The target is a DUF402 domain-containing protein from Coprococcus.

Target sequence: MPRGKKLLNYIIEVKNMLTEYKGQIYNAEIQGNNICIWKYIPVKGFEKVVTRRGLTYYEKTVDMSEVGPFYSVTFIVFKDKMKFTVKSFLNGKIEVICDDREYAETHGLSEVEHGVWCAQKQVDYFDKIQLIKSIENSDEKESKELSVNEFIEAWRIYVKEVGI

Starting minibinder: MKKYRGNRIFTREQVINAIHIASMFVGVSEEEAEEALEIVEETGLDEFSEKELEEYFPDIIDQLYEVLDSIQ

The predicted pose of the binder on its target:
């Protein structure tokens, strides 16, 4: 079951876990000795769930042996040796989250929650873009520097795999 | 993706999901999403045409289409 979106920093800090089941990528959460996998579009053989807020998703409980490694995907952007996690991207603009008060106040970022600052910048504002794939319970970590065009495509694919 | 005045029809469920997903990934704030969900409830519609989406959700329509186009 997906977590809510009540704390933006919490959502970003909690890994968005993914795994492979029968050749497809799903959101995943460990539930005791089993794994709950889900998508937000209908999947044959998955059970429909509607949350209190009306969010619908389609889930299935499977055995740990039926899935691949658990991993998370994170996009990081850099400016002046500061790094930020990408919250969203649309129409050429990246929204980032900053929890460094000194940086946020120095650069005029807007506080959107207590202790959380946001900014939207054109994608070419940033010096570097990285995609990080982290394997759960492993030191194994994949990182790749992306061009702007590579980021746009990778973000589109990520949103499709995670939420749609 | 360009905004269309087309003939697509989206269910209430699809629209509610798109609002939530847009808030997660494509820059709709939590406050904007709450307002949009209230509008969905107020309309009472079981389905939304593209024209109705543009009429009821003008401030987030681009974000909604980003999500809804990905479902196709």
């Amino acid at each position: 079951m997906p977590r809510g979106k009540k704390l933006l920093n919490y959502i970003i800090e909690v890994k968005n876990m993914l795994t492979e089941y029968k050749g497809q990528i799903y959101n995943a959460e460990i539930q005791g000795n089993n794994i709950c996998i889900w998508k937000y579009i209908p999947v044959k053989g998955f059970e429909k769930v509607v949350t209190r807020r009306g969010l619908t998703y389609y889930e299935k409980t499977v055995d740990m042996s039926e899935v691949g490694p658990f991993y998370s995907v994170t996009f990081i952007v850099f400016k002046d040796k500061m790094k930020f996690t990408v919250k969203s991207f649309l129409n050429g603009k990246i929204e980032v989250i900053c929890d460094d008060r000194e940086y946020a106040e120095t650069h005029g970022l807007s506080e959107v929650e207590h202790g959380v600052w946001c900014a939207q910048k054109q994608v070419d504002y940033f010096d570097k873009i990285q995609l990080i794939k982290s394997i759960e319970n492993s030191d194994e970590k994949e990182s790749k520097e992306l061009s702007v065009n590579e980021f746009i495509e990778a973000w589109r694919i990520y949103v499709k795999e995670v939420g749609i | 993706m360009k905004k269309y005045r087309g003939n697509r029809i989206f269910t209430r469920e699809q629209v509610i999901n798109a609002i939530h997903i847009a808030s997660m990934f494509v820059g709709v704030s939590e406050e904007e999403a709450e307002e949009a969900l209230e509008i969905v409830e107020e309309t009472g519609l079981d389905e939304f045409s593209e024209k109705e989406l543009e009429e009821y959700f003008p401030d987030i329509i681009d974000q909604l289409y980003e999500v809804l186009d990905s479902i196709q």

All structures and binding outcomes here are computational predictions, not measured results.

The first variant puts histidine in place of the binder's Val26, and it ranks higher than the starting design. From its loop, valine only grazes the target's Ser88, Phe89 and Leu90. Histidine keeps those light contacts and also reaches target Val159. Its ring may fill the space a little better, though so faint a contact is a thin explanation. This variant becomes the current lead.

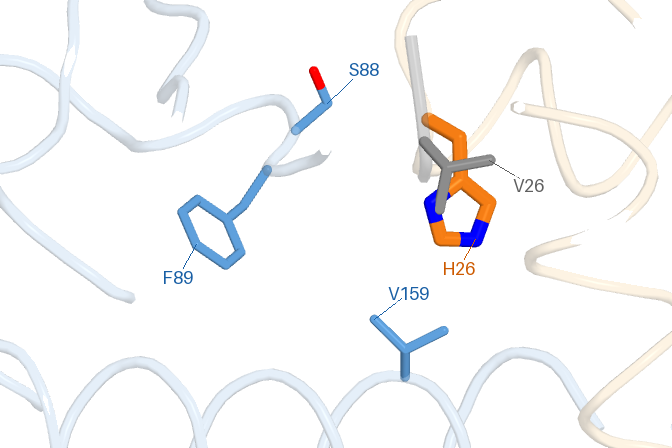
Histidine (orange) in place of Val26 (gray), with target Ser88, Phe89 and Val159 in blue. Here and below, any dashes link polar atoms that lie close in one sampled model; a bond that most other predictions lack is treated as absent in the text.

With phenylalanine in place of His26 and glutamate in place of Asp46, the modelled interaction gets weaker. Phenylalanine settles against the target's Leu90, Val159 and Ile164, while position 46 makes no lasting contact. Elsewhere, binder Glu13 loses its packing against target Thr56 and its hydrogen bond to Tyr58. A local hydrophobic gain may therefore come at a cost across the interface.

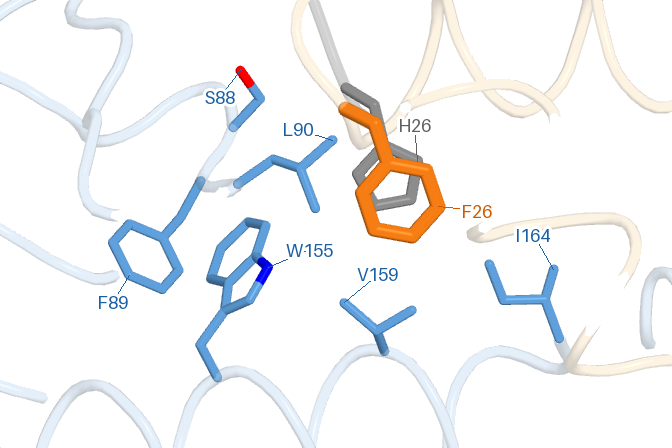
Phenylalanine in place of His26, with target Leu90, Val159 and Ile164.

Alanine in place of Ile21, together with leucine in place of Ile71, is predicted to be very damaging. In the current lead, Ile21 rests on the target's Tyr40 and Gly163, and Ile71 on its Ile41. Both replacements lie against target Ile164 instead, and binder His20 loses its hold on target Arg53. Alanine is plausibly too small to fill the space isoleucine leaves, but either substitution could be responsible.

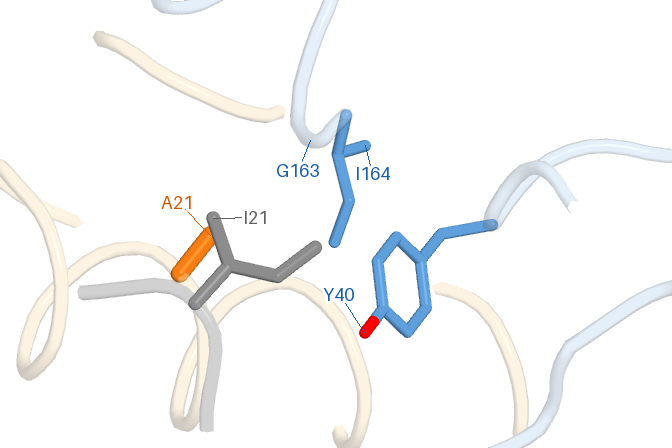
Alanine in place of Ile21, beside target Tyr40, Gly163 and Ile164.

Next, phenylalanine in place of His26 is paired with asparagine in place of Asp69, and the variant ranks lower than the current lead. Position 69 has no stable contact in either form. The phenyl ring again meets target Leu90, Val159 and Ile164, and binder Glu13 again loses contacts with target Thr56 and Tyr58. The same pattern with two different companions points to phenylalanine as the likely cause, and His26 stays.

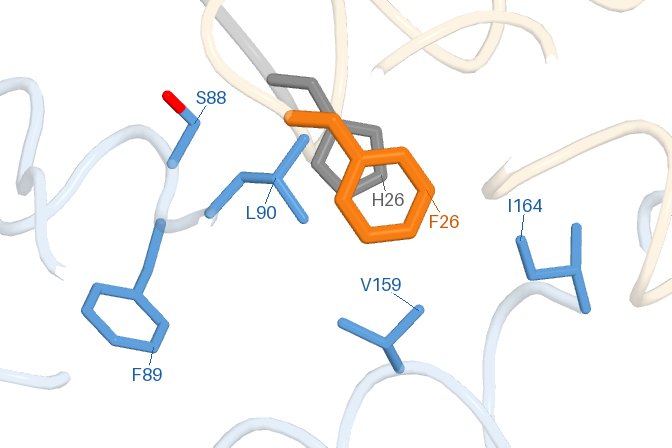
Phenylalanine in place of His26, among target Ser88, Phe89, Leu90, Val159 and Ile164.

A variant with asparagine in place of Ile21, lysine in place of Gly27 and glutamate in place of Leu37 is strongly disfavored by the calculation. The binder cannot be placed reliably, so its new contacts are unknown. Before, Ile21 lay against target Tyr40 and Gly163, Gly27 brushed the target's Ser88 and Glu95, and Leu37 its Arg53. Making two hydrophobic side chains polar could hurt, as could enlarging the glycine.

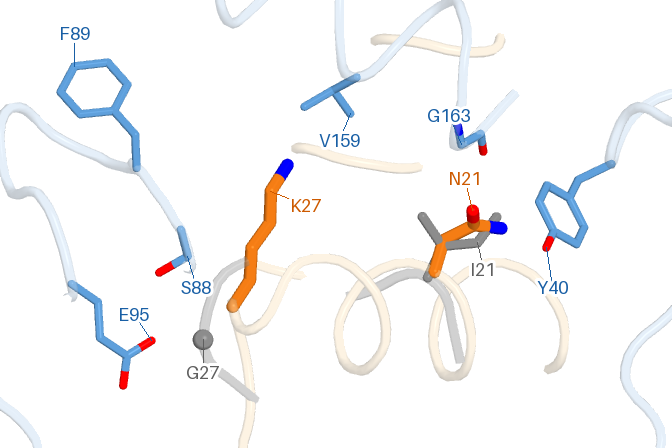
Asparagine in place of Ile21 and lysine in place of Gly27, laid onto the earlier pose near target Tyr40, Ser88, Glu95 and Gly163.

Arginine in place of Gly27, on its own, ranks far lower. Where glycine made only glancing contact, arginine forms a hydrogen bond to target Ser88 and a salt bridge with target Glu95. However, the binder shifts, parting its Phe25 from target Val162 and its Ser70 from target Ile164. The loop may need the small size or backbone freedom of glycine more than it needs new polar bonds.

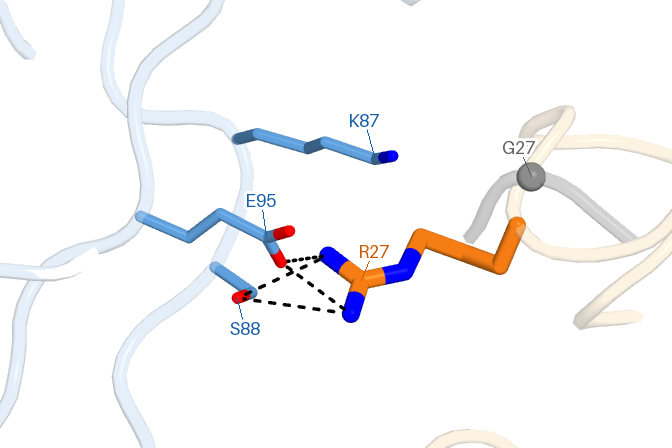
Arginine in place of Gly27, with the old binder laid onto the new pose by target Lys87, Ser88 and Glu95.

Glutamate in place of Asp62 is predicted to be tolerated, leaving the ranking about the same. Aspartate skims the target's Leu90 and Asn91, and glutamate, one methylene longer, makes a hydrogen bond to that asparagine. Such a bond may gain little because it replaces bonds to water. The current lead keeps Asp62.

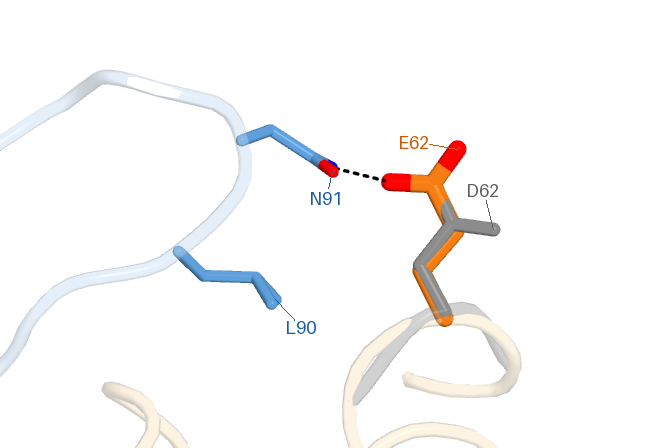
Glutamate in place of Asp62, next to target Leu90 and Asn91.

With methionine in place of Glu13, the modelled interaction gets much weaker. Glutamate forms a salt bridge with the target's Lys48, lies against its Thr56 and accepts a hydrogen bond from its Tyr58. Uncharged methionine keeps none of these and only brushes target Val50 and Gly54. The binder also moves, drawing Ile21 off target Gly163, so the penalty may reflect that displacement as well as the missing carboxylate.

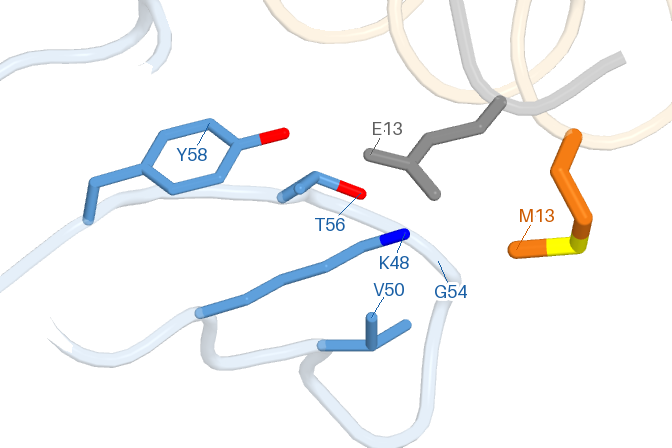
Methionine in place of Glu13, with target Lys48, Val50, Gly54, Thr56 and Tyr58.

Isoleucine in place of Met1, leucine in place of Met24 and serine in place of Asp62 together rank lower. Position 1 makes no steady contact, and position 62 remains marginal. Leu24 sits more firmly on target Tyr40 and Leu55 than methionine did, but the pose changes: binder Ile21 leaves that tyrosine, and Glu13 loses target Thr56 and Tyr58. These losses may outweigh the gain, though no single substitution can be blamed.

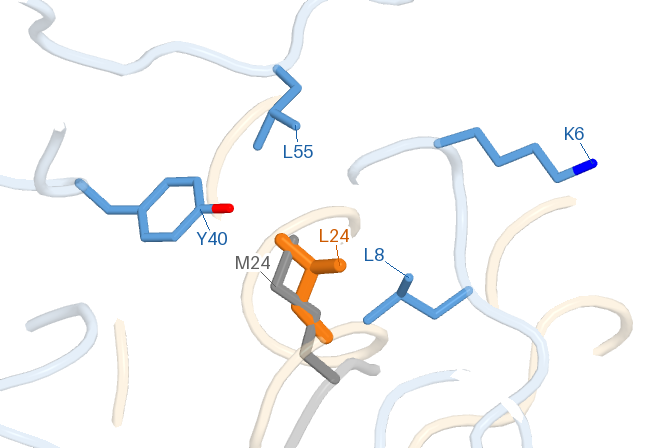
Leucine in place of Met24, near target Tyr40 and Leu55.

Histidine in place of Ile21 is disfavored by the calculation. Like isoleucine, it lies against target Tyr40 and Gly163, and it adds a hydrogen bond to the backbone of that glycine. Other contacts are gained too, so the contacts do not explain the result. One possibility is that removing water from a polar ring costs more than the new bond returns.

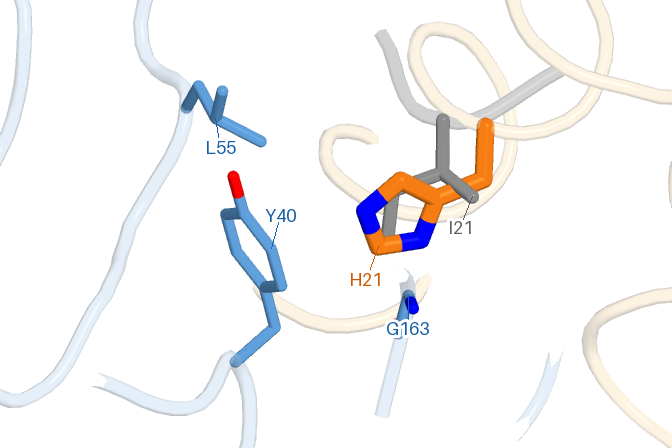
Histidine in place of Ile21, with target Tyr40, Leu55 and Gly163.

Tyrosine in place of Ile16 ranks far below the current lead. Both side chains press on target Gly54, and no change in contacts accounts for the drop. Because glycine has no side chain, position 16 faces the target's backbone, where a bulky ring may fit poorly.

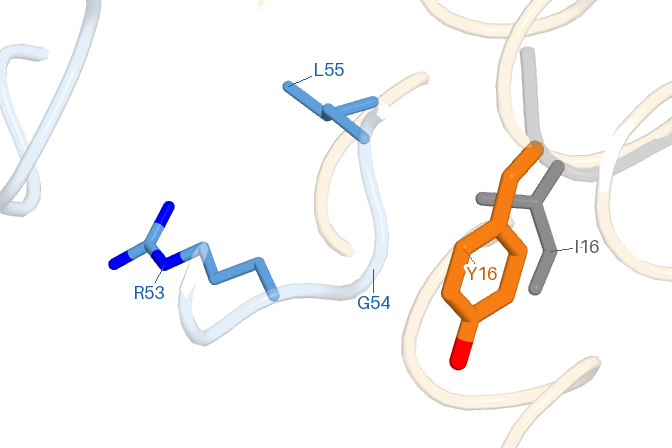
Tyrosine in place of Ile16, alongside target Arg53, Gly54 and Leu55.

Combining valine in place of His20 with arginine in place of Ile21 is predicted to be severely damaging. No trustworthy arrangement of the complex emerges. In the current lead, His20 lies against target Arg53 and Leu55 and hydrogen bonds to the backbone of that arginine. A valine side chain cannot make this bond, and Arg21 would bring a charge to the spot by target Tyr40 and Gly163. Either change could unseat the helix.

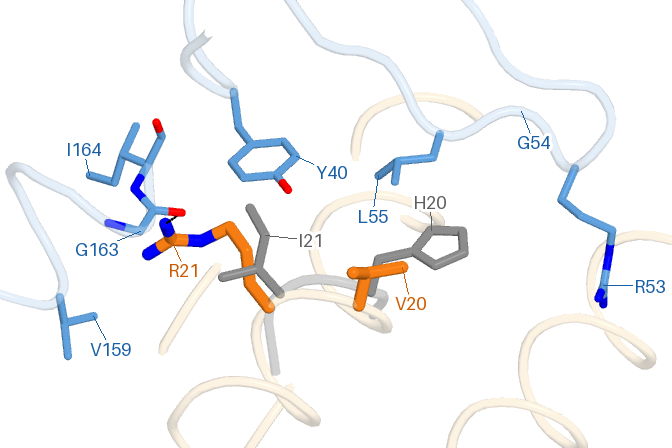
Valine in place of His20 and arginine in place of Ile21, with target Tyr40, Arg53, Leu55 and Gly163.

Another variant carries tyrosine in place of His20, tryptophan in place of Glu34 and tyrosine in place of Ile71, and its modelled interaction is much weaker. Tyr20 preserves the contacts of histidine and adds target Leu8. Trp34 spreads over target Lys5, Leu8 and Arg53 but gives up the salt bridge to that arginine, and Tyr71 loosens the contact with target Ile41. The binder shifts as well. Added aromatic surface apparently fails to make up for these disturbances.

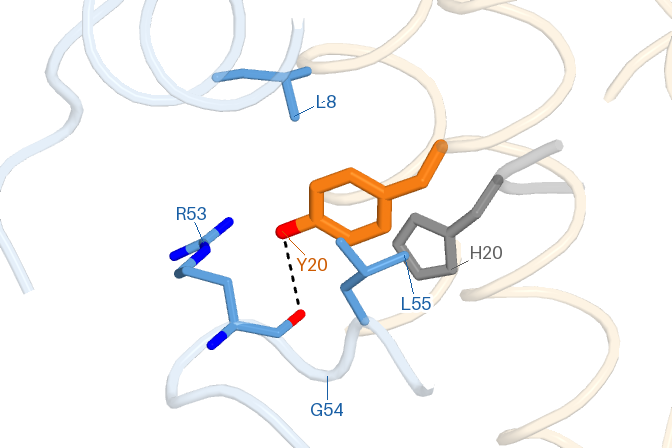
Tyrosine in place of His20, by target Leu8, Arg53, Gly54 and Leu55.

Phenylalanine in place of Met24, with aspartate in place of Glu38, is predicted to be advantageous. Methionine only grazed the target, whereas Phe24 rests on its Leu55. Asp38 forms a salt bridge with target Arg53 that the longer glutamate did not, and binder Leu37 closes against the same arginine. Both the packing and the charge pairing may help, and both substitutions join His26 in the current lead.

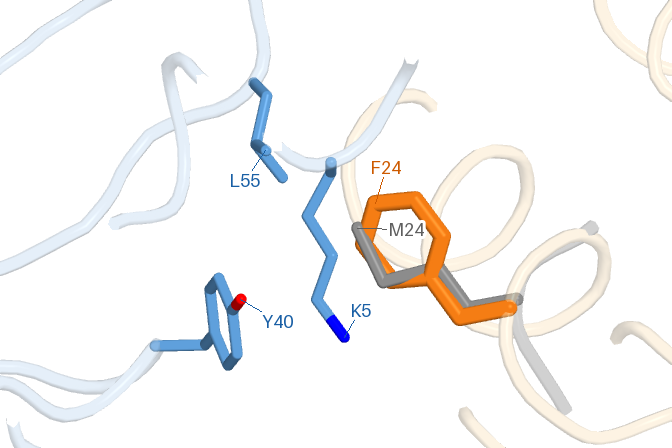
Phenylalanine in place of Met24, with target Lys5, Tyr40 and Leu55.

With phenylalanine in place of Glu13 and tyrosine in place of Glu30, the ranking is essentially unchanged. Phe13 gives up the bonds to target Lys48 and Tyr58 and merely skims Thr56, while Tyr30 loses a hydrogen bond to target Asn9. The contacts do not show why this costs so little, but Glu13 is evidently not indispensable in every setting. Neither substitution is carried forward.

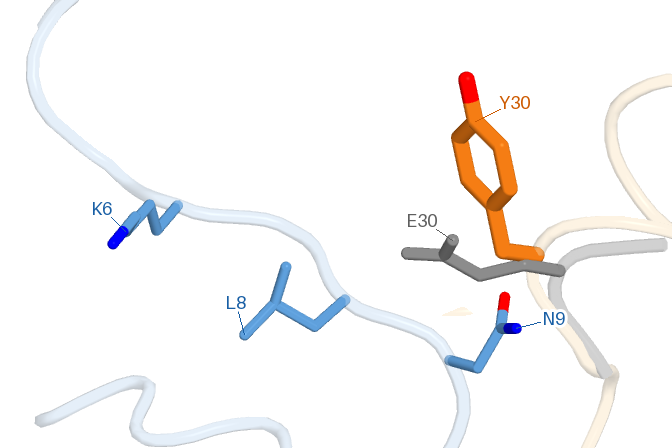
Tyrosine in place of Glu30, with target Lys6, Leu8 and Asn9.

Asparagine in place of Ile16, leucine in place of Phe25 and glutamine in place of Glu41 are together favored by the calculation. Asn16 eases off target Gly54, Leu25 keeps target Val159 and Val162 but releases Gly163, and position 41 stays at the fringe of target Arg53. Meanwhile, binder Phe24 gains packing against target Tyr40 and the backbone of binder Glu34 bonds to Arg53, although binder Asn17 loses its bond to the Tyr40 backbone. Smaller side chains may let their neighbors settle, but the three effects cannot be separated. All three are kept.

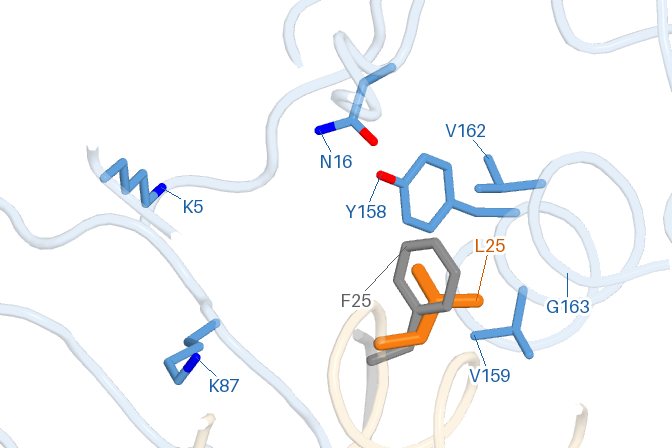
Leucine in place of Phe25, near target Tyr158, Val159, Val162 and Gly163.

This variant is the best overall and ranks far higher than the starting design, from which it differs by Asn16, Phe24, Leu25, His26, Asp38 and Gln41.

Final minibinder: MKKYRGNRIFTREQVNNAIHIASFLHGVSEEEAEEALDIVQETGLDEFSEKELEEYFPDIIDQLYEVLDSIQ

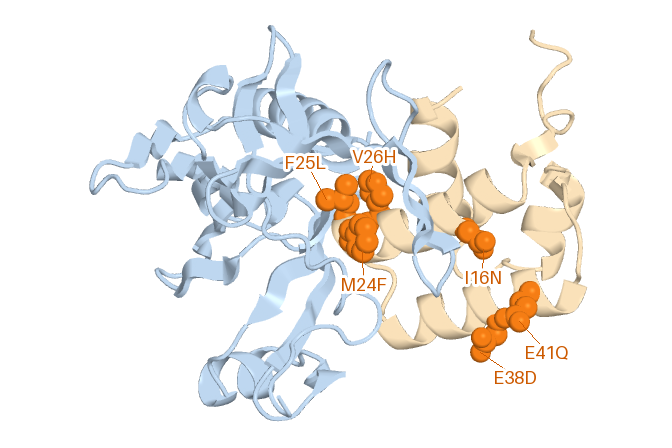
The final complex, with the target pale blue, the binder pale orange and the substituted side chains as orange spheres.

Against this target, the predictions favor a binder whose first helix carries much of the interface. They favor hydrophobic side chains at its center: isoleucine at 21 against target Tyr40 and Gly163, phenylalanine at 24 against target Tyr40 and Leu55, and leucine at 25 against target Val159 and Val162, although the last two were tested only alongside other substitutions. On the same helix, polar Asn17 and His20 bond to the target's backbone at Thr56 and Arg53, and Glu13 pairs with target Lys48, with mixed evidence on its importance. In the following loop, histidine is preferred at 26 and glycine at 27. The second helix surrounds target Arg53 with acidic Glu34 and Asp38 and nonpolar Leu37. On the fourth, Gln63 and Glu66 cover target Leu90, and Ser70 meets target Ile164.

The predictions disfavor tyrosine at 16, methionine at 13, a long basic side chain at 27 and probably phenylalanine at 26, and every variant that replaces His20 or Ile21 ranks lower. They also argue against collecting new contacts at the expense of the existing fit, since each variant that shifts the binder on the target falls behind the current lead.